# Reshaping an antibody against a Pseudomonas response regulator

The target, a Pseudomonas response regulator transcription factor (possibly just one domain): MPIPTPLIAVVDDDDALLASIDSLLRSVGYEAQLFACAEDFLASENVDRTDCLMTDIHMMPGISGLELQNELANRGYKFPVIFMTAHAEVSVRNQAIDRGAIGFLVKPFNGQAILDCVEDALTRSNKNTGGNA

The starting antibody Fv: VH: EVQLVESGGGLVQPGGSLRLSCAASGYSLGKSPIHWVRQAPGKGLEWVGMILAGGSIKRFNPNFKDRFTISADTSKNTAYLQMNSLRAEDTAVYYCATRAPKKNGLGYWGQGTLVTVSS VL: DIQMTQSPSSLSASVGDRVTITCKSSQSITMPSSKKNALAWYQQKPGKAPKLLIYWANKLASGVPSRFSGSGSGTDFTLTISSLQPEDFATYYCQQLYSDHWTFGQGTKVEIK

Computed backbone of the complex, before any changes:
Amino acid sequence: MPIPTPLIAVVDDDDALLASIDSLLRSVGYEAQLFACAEDFLASENVDRTDCLMTDIHMMPGISGLELQNELANRGYKFPVIFMTAHAEVSVRNQAIDRGAIGFLVKPFNGQAILDCVEDALTRSNKNTGGNA
Amino acid sequence: EVQLVESGGGLVQPGGSLRLSCAASGYSLGKSPIHWVRQAPGKGLEWVGMILAGGSIKRFNPNFKDRFTISADTSKNTAYLQMNSLRAEDTAVYYCATRAPKKNGLGYWGQGTLVTVSS
Amino acid sequence: DIQMTQSPSSLSASVGDRVTITCKSSQSITMPSSKKNALAWYQQKPGKAPKLLIYWANKLASGVPSRFSGSGSGTDFTLTISSLQPEDFATYYCQQLYSDHWTFGQGTKVEIK
Repeated sequence: MPIPTPLIAVVDDDDALLASIDSLLRSVGYEAQLFACAEDFLASENVDRTDCLMTDIHMMPGISGLELQNELANRGYKFPVIFMTAHAEVSVRNQAIDRGAIGFLVKPFNGQAILDCVEDALTRSNKNTGGNA
Repeated sequence: EVQLVESGGGLVQPGGSLRLSCAASGYSLGKSPIHWVRQAPGKGLEWVGMILAGGSIKRFNPNFKDRFTISADTSKNTAYLQMNSLRAEDTAVYYCATRAPKKNGLGYWGQGTLVTVSS
Repeated sequence: DIQMTQSPSSLSASVGDRVTITCKSSQSITMPSSKKNALAWYQQKPGKAPKLLIYWANKLASGVPSRFSGSGSGTDFTLTISSLQPEDFATYYCQQLYSDHWTFGQGTKVEIK
């Protein structure tokens, strides 16, 4: 079976951050799809192809990253979710972990932190799916 | 392309109930929330709440939470606003709305449906 | 609740005038990371649904003429119409999209002088 390029969806209302993450992910051989809000991601034709989601917690027009994770789980999606936030609030972090978040990145973060988190998420996802044919 | 059509408005007595419908076309309710916004005669806009169909995401203006509920039927691509224990101050035009792609704020609006609460 | 207060509540102006409407929020509506302001402006004509003019405080919605502009940050925001046209006589509303429940300003009616 062919192994397609991993598709990383990135959801954040910060256009400059999105552009930086896009450039970084593509530089190491990932495909990235960028979204300014959760609703744009949910409306996209690429949700089914997504291998990892990176999402900000607080976004306009109001669907949070935590709500997005819950909605995706309710729709049966299993791909890992990495949260990004400007705030390291313990309650938000604990809630994300309780719902199965793979990673939690506090802004500002450097490119290596992003790459490490994505690589870890993709590695754990591959082991969990079991390599069925 | 996106069209939203409200229906179900009319005259109702205080204490009564009414269900409004918002039929959507050119857009799936599971892909972006439907919002309800009302406007009393001669007054400003007031956000009522929203639903993202196919999941459990709902939000309400606290002033309406106990009397109004929002639901959706994905097979009909239609959202509903159930209004109970209606009061004279609930008299308003009720709009449904959703955001336009890649733009924040509410870019698509229905025509509105009038609810009149009067003896 | 984040209260949105518009000023003035009404104004009279002539075609060609520059019109400025202000909107104040009861607390900052600046997003912590992106520093974008979660504010929209709408135009409403009698008997019609509102029309989105400005989003993110300063970005024009599709099909909105360039005479409309938005500015401001934090708690203080402004809608400007650089040269008023006959079709611009309407009521204008600001709205915050920062919190879990959205609130609108009370509106500013722009009338023919």

The site was rich in acidic side chains. The heavy chain faced helices bearing Glu39, Asp40, Glu67, Glu71 and Arg75, while the light chain reached Asp13, Asp14, Asp15, Lys107 and a nonpolar loop patch at Met60 and Pro61.

Numbering is sequential along each chain. Antibody residues are labelled heavy or light, and unlabelled ones belong to the target. All structures and binding changes were computed, with nothing measured at the bench. Each round mutated the incumbent, the best design so far, and was compared with it.

## Round 1: heavy Pro33Phe + light Ser34Thr

This pair was predicted to bind more weakly, so the starting design stayed. Heavy Pro33 had rested against Glu39 and Ile63, and light Ser34 had hydrogen-bonded to Asp13. The variant could not be placed reliably, leaving crowding by the larger side chains as only a guess.

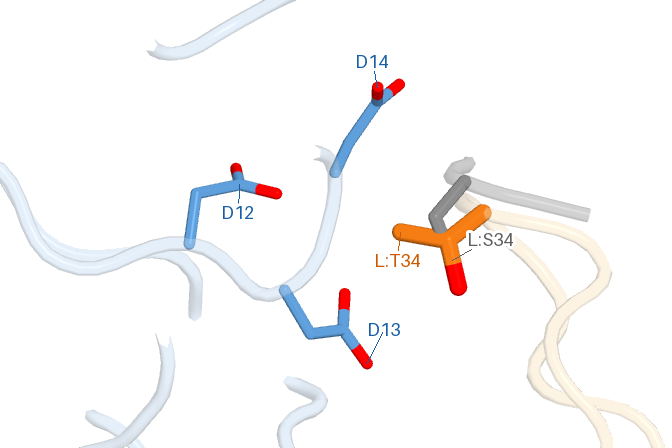
Light Ser34Thr near Asp12, Asp13 and Asp14, with the old side chain gray, the new one orange and target residues blue. The close-ups each come from a single predicted structure, whose polar contacts are dashed; some don't hold up in repeat predictions, and the text doesn't count them.

## Round 2: heavy Gly30Leu + light Ser33Lys

The modelled interface improved, and this became the incumbent. Heavy Leu30 kept the backbone hydrogen bond to Arg75 and added side-chain packing against it. Light Lys33 traded serine's hydrogen bond to Lys107 for salt bridges with Asp13 and Asp56, which plausibly outweighed having Lys107's like charge nearby. The antibody also shifted, bringing heavy Gly54's backbone to Glu71 and pulling light Ser34 off Asp13.

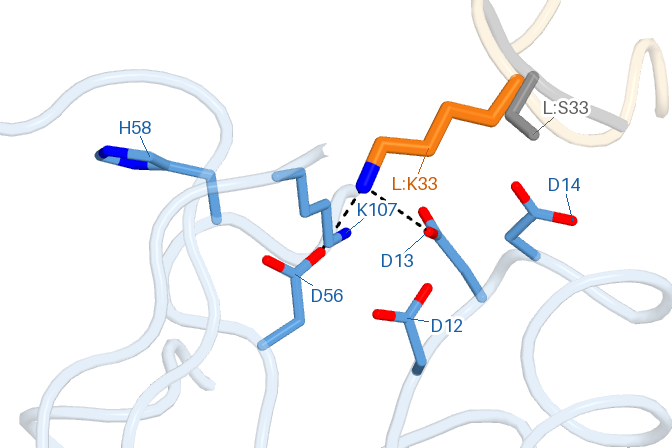
Light Ser33Lys among Asp13, Asp56 and Lys107, with the old binder laid onto the new pose.

## Round 3: heavy Ile57Val + light Lys36Arg + light Tyr98Trp

Expected to be a stronger binder, this variant took over. Light Lys36 had lost steady contact after the shift, whereas arginine formed a salt bridge with Asp15. Light Trp98 laid its larger ring against Met60, which tyrosine had only grazed. Heavy Val57 kept Glu67 but released Ile63 and Glu71, while heavy Leu52 picked up Leu42 and Ile63. No mutation could be credited alone.

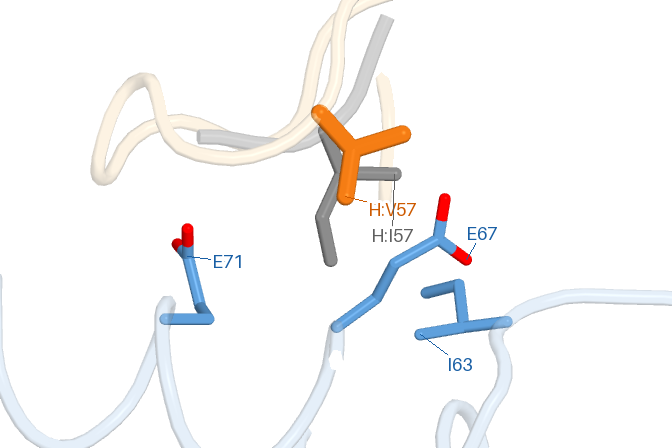
Heavy Ile57Val beside Ile63, Glu67 and Glu71.

## Round 4: heavy Leu30Gln + heavy Arg59Asn + heavy Arg99His

Predicted binding fell sharply, and the incumbent stood. Heavy Arg59 had paired with Glu67, and heavy Arg99 with Asp40. No dependable pose emerged, but shorter, largely neutral replacements could hardly preserve those salt bridges. The leucine against Arg75 was gone too.

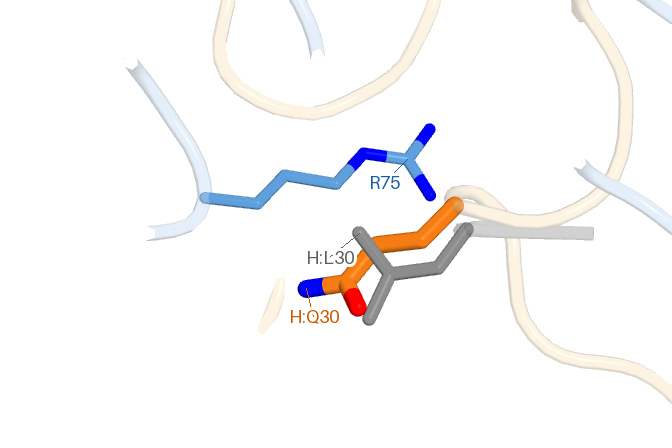
Heavy Leu30Gln near Arg75, with the variant laid onto the earlier pose.

## Round 5: heavy Lys31Pro + heavy Gly55Leu + light Leu97Pro

The variant was expected to be a far weaker binder and was dropped. Heavy Lys31 had hydrogen-bonded to the backbones of Ala43 and Ser44 and paired with Glu45. Proline offers neither a charge nor a backbone NH. The other positions had only brushed the target, though their replacements may have distorted the loops. The pose was uncertain.

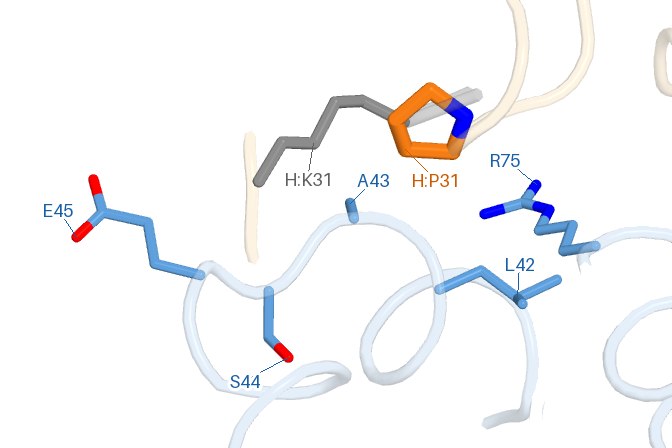
Heavy Lys31Pro beside Ala43, Ser44 and Glu45.

## Round 6: heavy Leu30Asp + light Lys33Gln

The modelled interface deteriorated badly, leaving the incumbent in place. Light Lys33, by then paired with Asp14, lost its charge. Aspartate at heavy 30 might have seemed a natural partner for Arg75, but the variant found no convincing pose. Both mutations made the antibody more negative, probably a liability against this acidic surface.

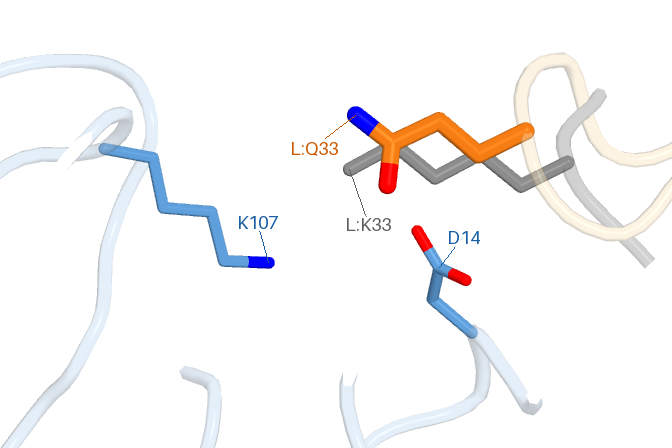
Light Lys33Gln near Asp14 and Lys107.

## Round 7: heavy Leu30Tyr + heavy Lys31Arg + heavy Pro33Tyr

These were predicted to bind much more weakly and were discarded. All enlarged a loop already lying against Arg75 and Ala43. Without a trustworthy pose, crowding remained an inference, though round 1 had also put an aromatic ring at heavy 33.

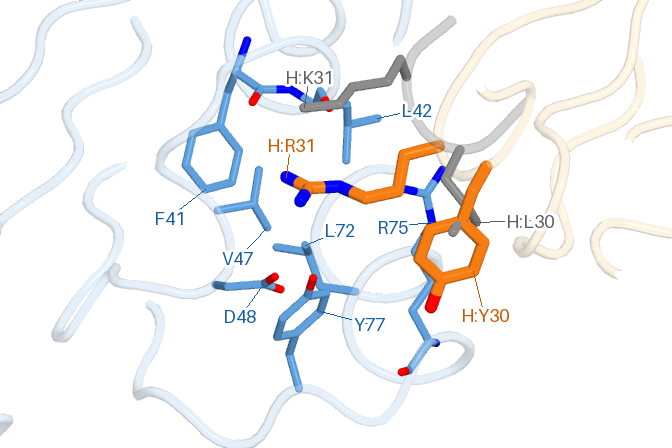
Heavy Lys31Arg + heavy Leu30Tyr near Leu42, Asp48, Arg75 and Tyr77, with the variant laid onto the earlier pose.

## Round 8: heavy Arg99Tyr + light Ala38Ile

A large predicted loss ruled out this pair, whose placement was unresolved. Tyrosine could not reproduce heavy Arg99's salt bridge to Asp40. Light Ala38 already touched Pro61, so isoleucine may have lacked room.

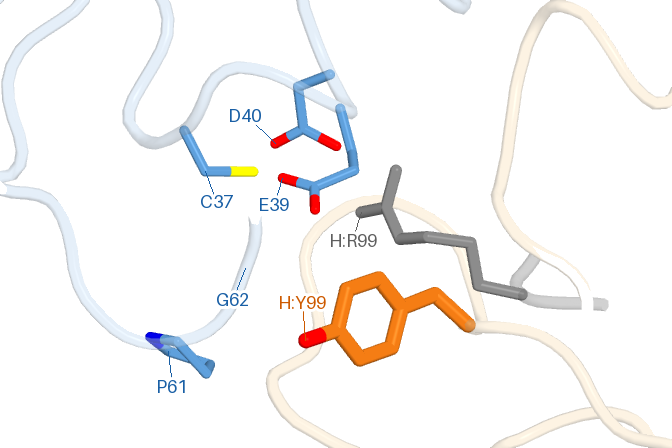
Heavy Arg99Tyr near Glu39, Asp40 and Pro61.

## Round 9: heavy Leu30Asn + light Lys33Ser + light Arg36Lys

The modelled interface deteriorated steeply, and the incumbent held. Heavy Asn30 retained the backbone bond to Arg75 but lost the packing. Light Ser33 merely skimmed Asp14, and as the pose shifted, heavy Lys31 lost Ser44 and Glu45. Light Lys36 still paired with Asp15, making the other mutations likelier causes.

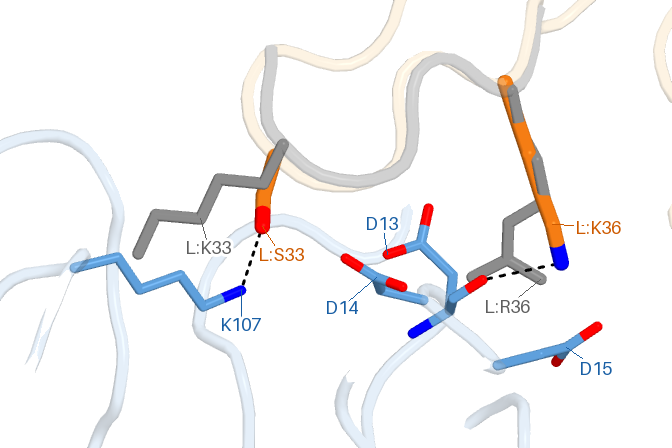
Light Lys33Ser + light Arg36Lys near Asp13, Asp14, Asp15 and Lys107, with the old binder laid onto the new pose.

## Round 10: heavy Ser32Gly + heavy Ala53Gly + heavy Asn104Val + light Ala61Gln

This combination was expected to be a weaker binder and was not kept. Heavy Val104 gained contact with Pro61, while heavy Lys31 lost its bond to Ser44. The other mutated positions had little or no target contact. The contacts explained little, though the glycines may have loosened their loops.

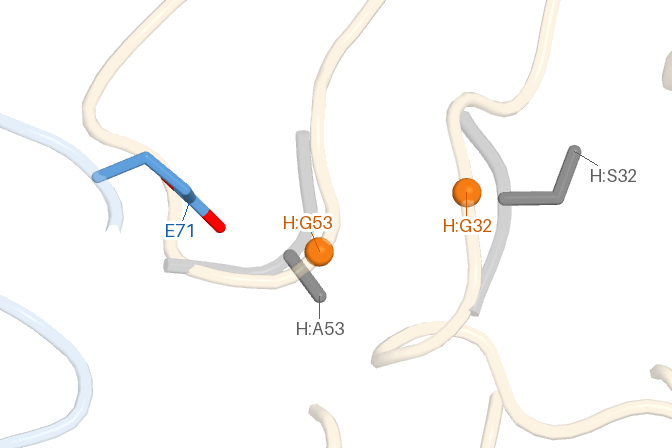
Heavy Ala53Gly + heavy Ser32Gly, shown with Glu71.

## Round 11: heavy Ala53Asp + heavy Ser56Glu + heavy Arg59Met

Much weaker binding was predicted, with no reliable pose, so the incumbent remained. Heavy Ser56 had been hydrogen-bonded closely to Glu71. Placing carboxylates near that glutamate probably caused repulsion, and methionine could not replace heavy Arg59's salt bridge to Glu67.

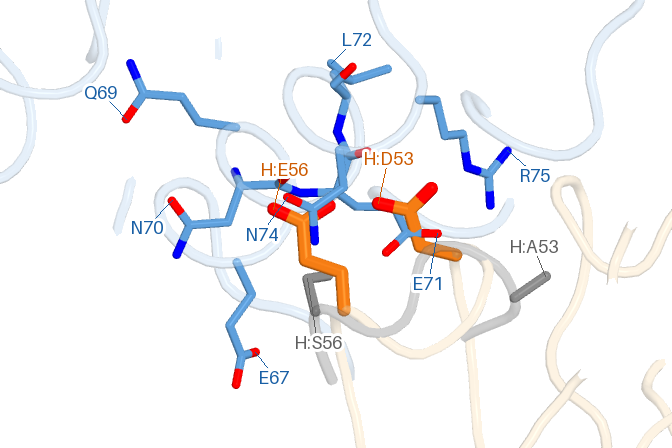
Heavy Ser56Glu + heavy Ala53Asp near Glu67, Asn70, Glu71 and Arg75, with the variant laid onto the earlier pose.

## Round 12: heavy Leu52Met + heavy Ser56Phe + heavy Asn104Asp + light Ser34Tyr

The modelled interface deteriorated greatly, and the set was abandoned. Phenylalanine removed heavy Ser56's hydroxyl beside Glu71, while methionine altered heavy Leu52's fit against Leu42, Ile63 and Glu71. The other mutations added negative charge and bulk at the margins. An uncertain pose left the cause open.

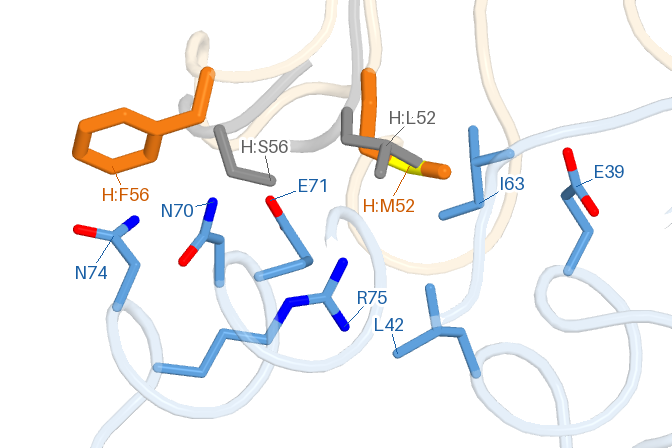
Heavy Leu52Met + heavy Ser56Phe near Leu42, Ile63, Asn70 and Glu71.

## Round 13: heavy Leu29Ile + heavy Ser32Ala + light Met31Gly + light Leu97Ala

This variant was predicted to bind more tightly and became the incumbent. Light Gly31 gave up methionine's contacts with Asp13, Met60 and Pro61, light Ala97 still only brushed Pro61, and neither heavy position made steady contact. Heavy Arg99 gained a bond to Glu39's backbone, while heavy Lys102 lost one to Asp40. These contacts did not explain the gain, though smaller side chains may have let the loops settle.

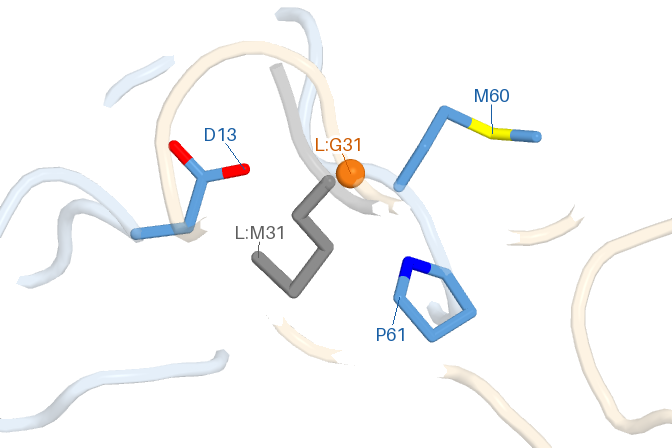
Light Met31Gly beside Asp13, Met60 and Pro61.

## Round 14: heavy Gly54Arg + light Lys33His

Expected to be a much weaker binder, this pair was set aside. Light Lys33 had returned to Asp13 and Asp56, and mostly neutral histidine would pair poorly with them. Heavy Gly54's backbone had bonded to Glu71 and Asn74, perhaps too closely to admit arginine despite its attractive charge. No credible pose was available to check.

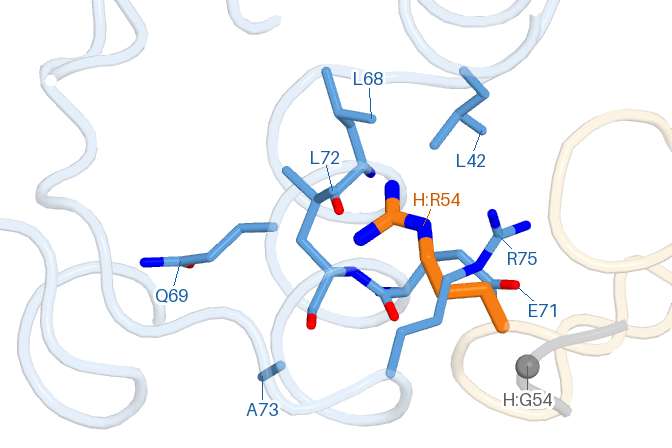
Heavy Gly54Arg near Glu71 and Arg75, with the variant laid onto the earlier pose.

## Round 15: heavy Ile34Thr + heavy Gly107Ala + light Ala61Gln

The modelled interface improved, and all three were kept. None made steady target contact before or after, suggesting an indirect effect. Heavy Lys102 regained its backbone bond to Asp40, but heavy Leu52 lost Leu42, and heavy Arg59 and heavy Arg99 lost bonds to the target's backbone. Light Ala61Gln had also appeared in round 10's predicted loss, so its own contribution remained unknown.

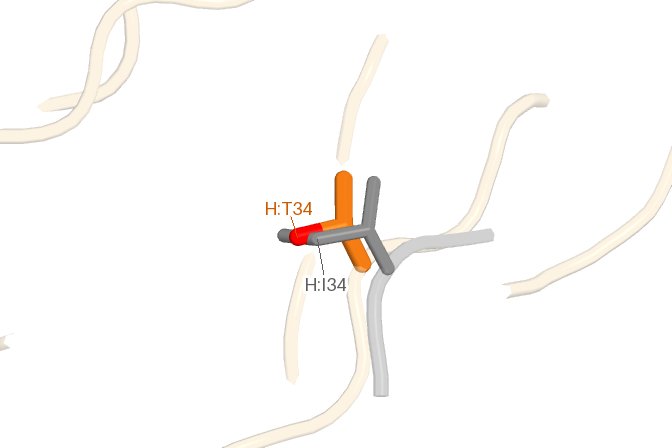
Heavy Ile34Thr, with no target residue close enough to draw.

## The resulting design

The best design overall combined rounds 2, 3, 13 and 15. It had a confidently modelled interface and was predicted to bind far more tightly than the start.

Its sequence: VH: EVQLVESGGGLVQPGGSLRLSCAASGYSILKAPTHWVRQAPGKGLEWVGMILAGGSVKRFNPNFKDRFTISADTSKNTAYLQMNSLRAEDTAVYYCATRAPKKNGLAYWGQGTLVTVSS VL: DIQMTQSPSSLSASVGDRVTITCKSSQSITGPKSKRNALAWYQQKPGKAPKLLIYWANKLQSGVPSRFSGSGSGTDFTLTISSLQPEDFATYYCQQAWSDHWTFGQGTKVEIK

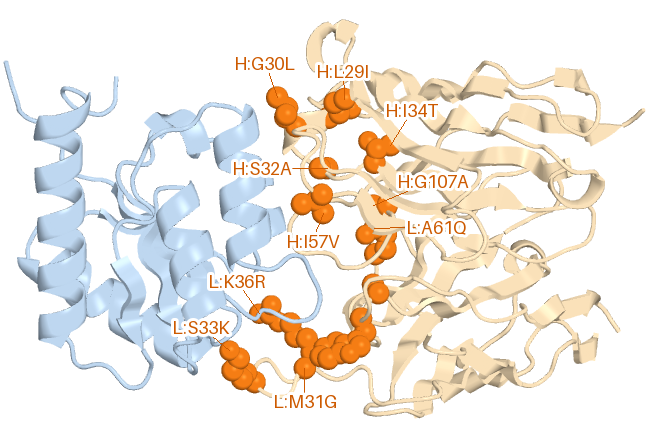
The final complex, with the target pale blue, the binder pale orange and side chains that differ from the start as orange spheres.

## What this target wants

The predictions favor long, positive side chains facing the acidic patches: heavy Arg59 at Glu67, heavy Arg99 at Asp40, light Lys33 at Asp13 and Asp56, and light Arg36 at Asp15. Heavy Lys31 belongs against Ala43 and Ser44.

They also favor nonpolar packing, with heavy Leu30 against Arg75, heavy Leu52 against Ile63, and light Ala38, light Trp56 and light Trp98 around the Met60 and Pro61 patch. Beside Glu71, small residues able to hydrogen-bond, heavy Gly54 and heavy Ser56, appear to fit best.

They argue against adding acidic residues, removing those positive charges, or putting bulky groups at heavy 33, 54 and 56. Because mutations always came in groups, each preference is an inference rather than an isolated effect.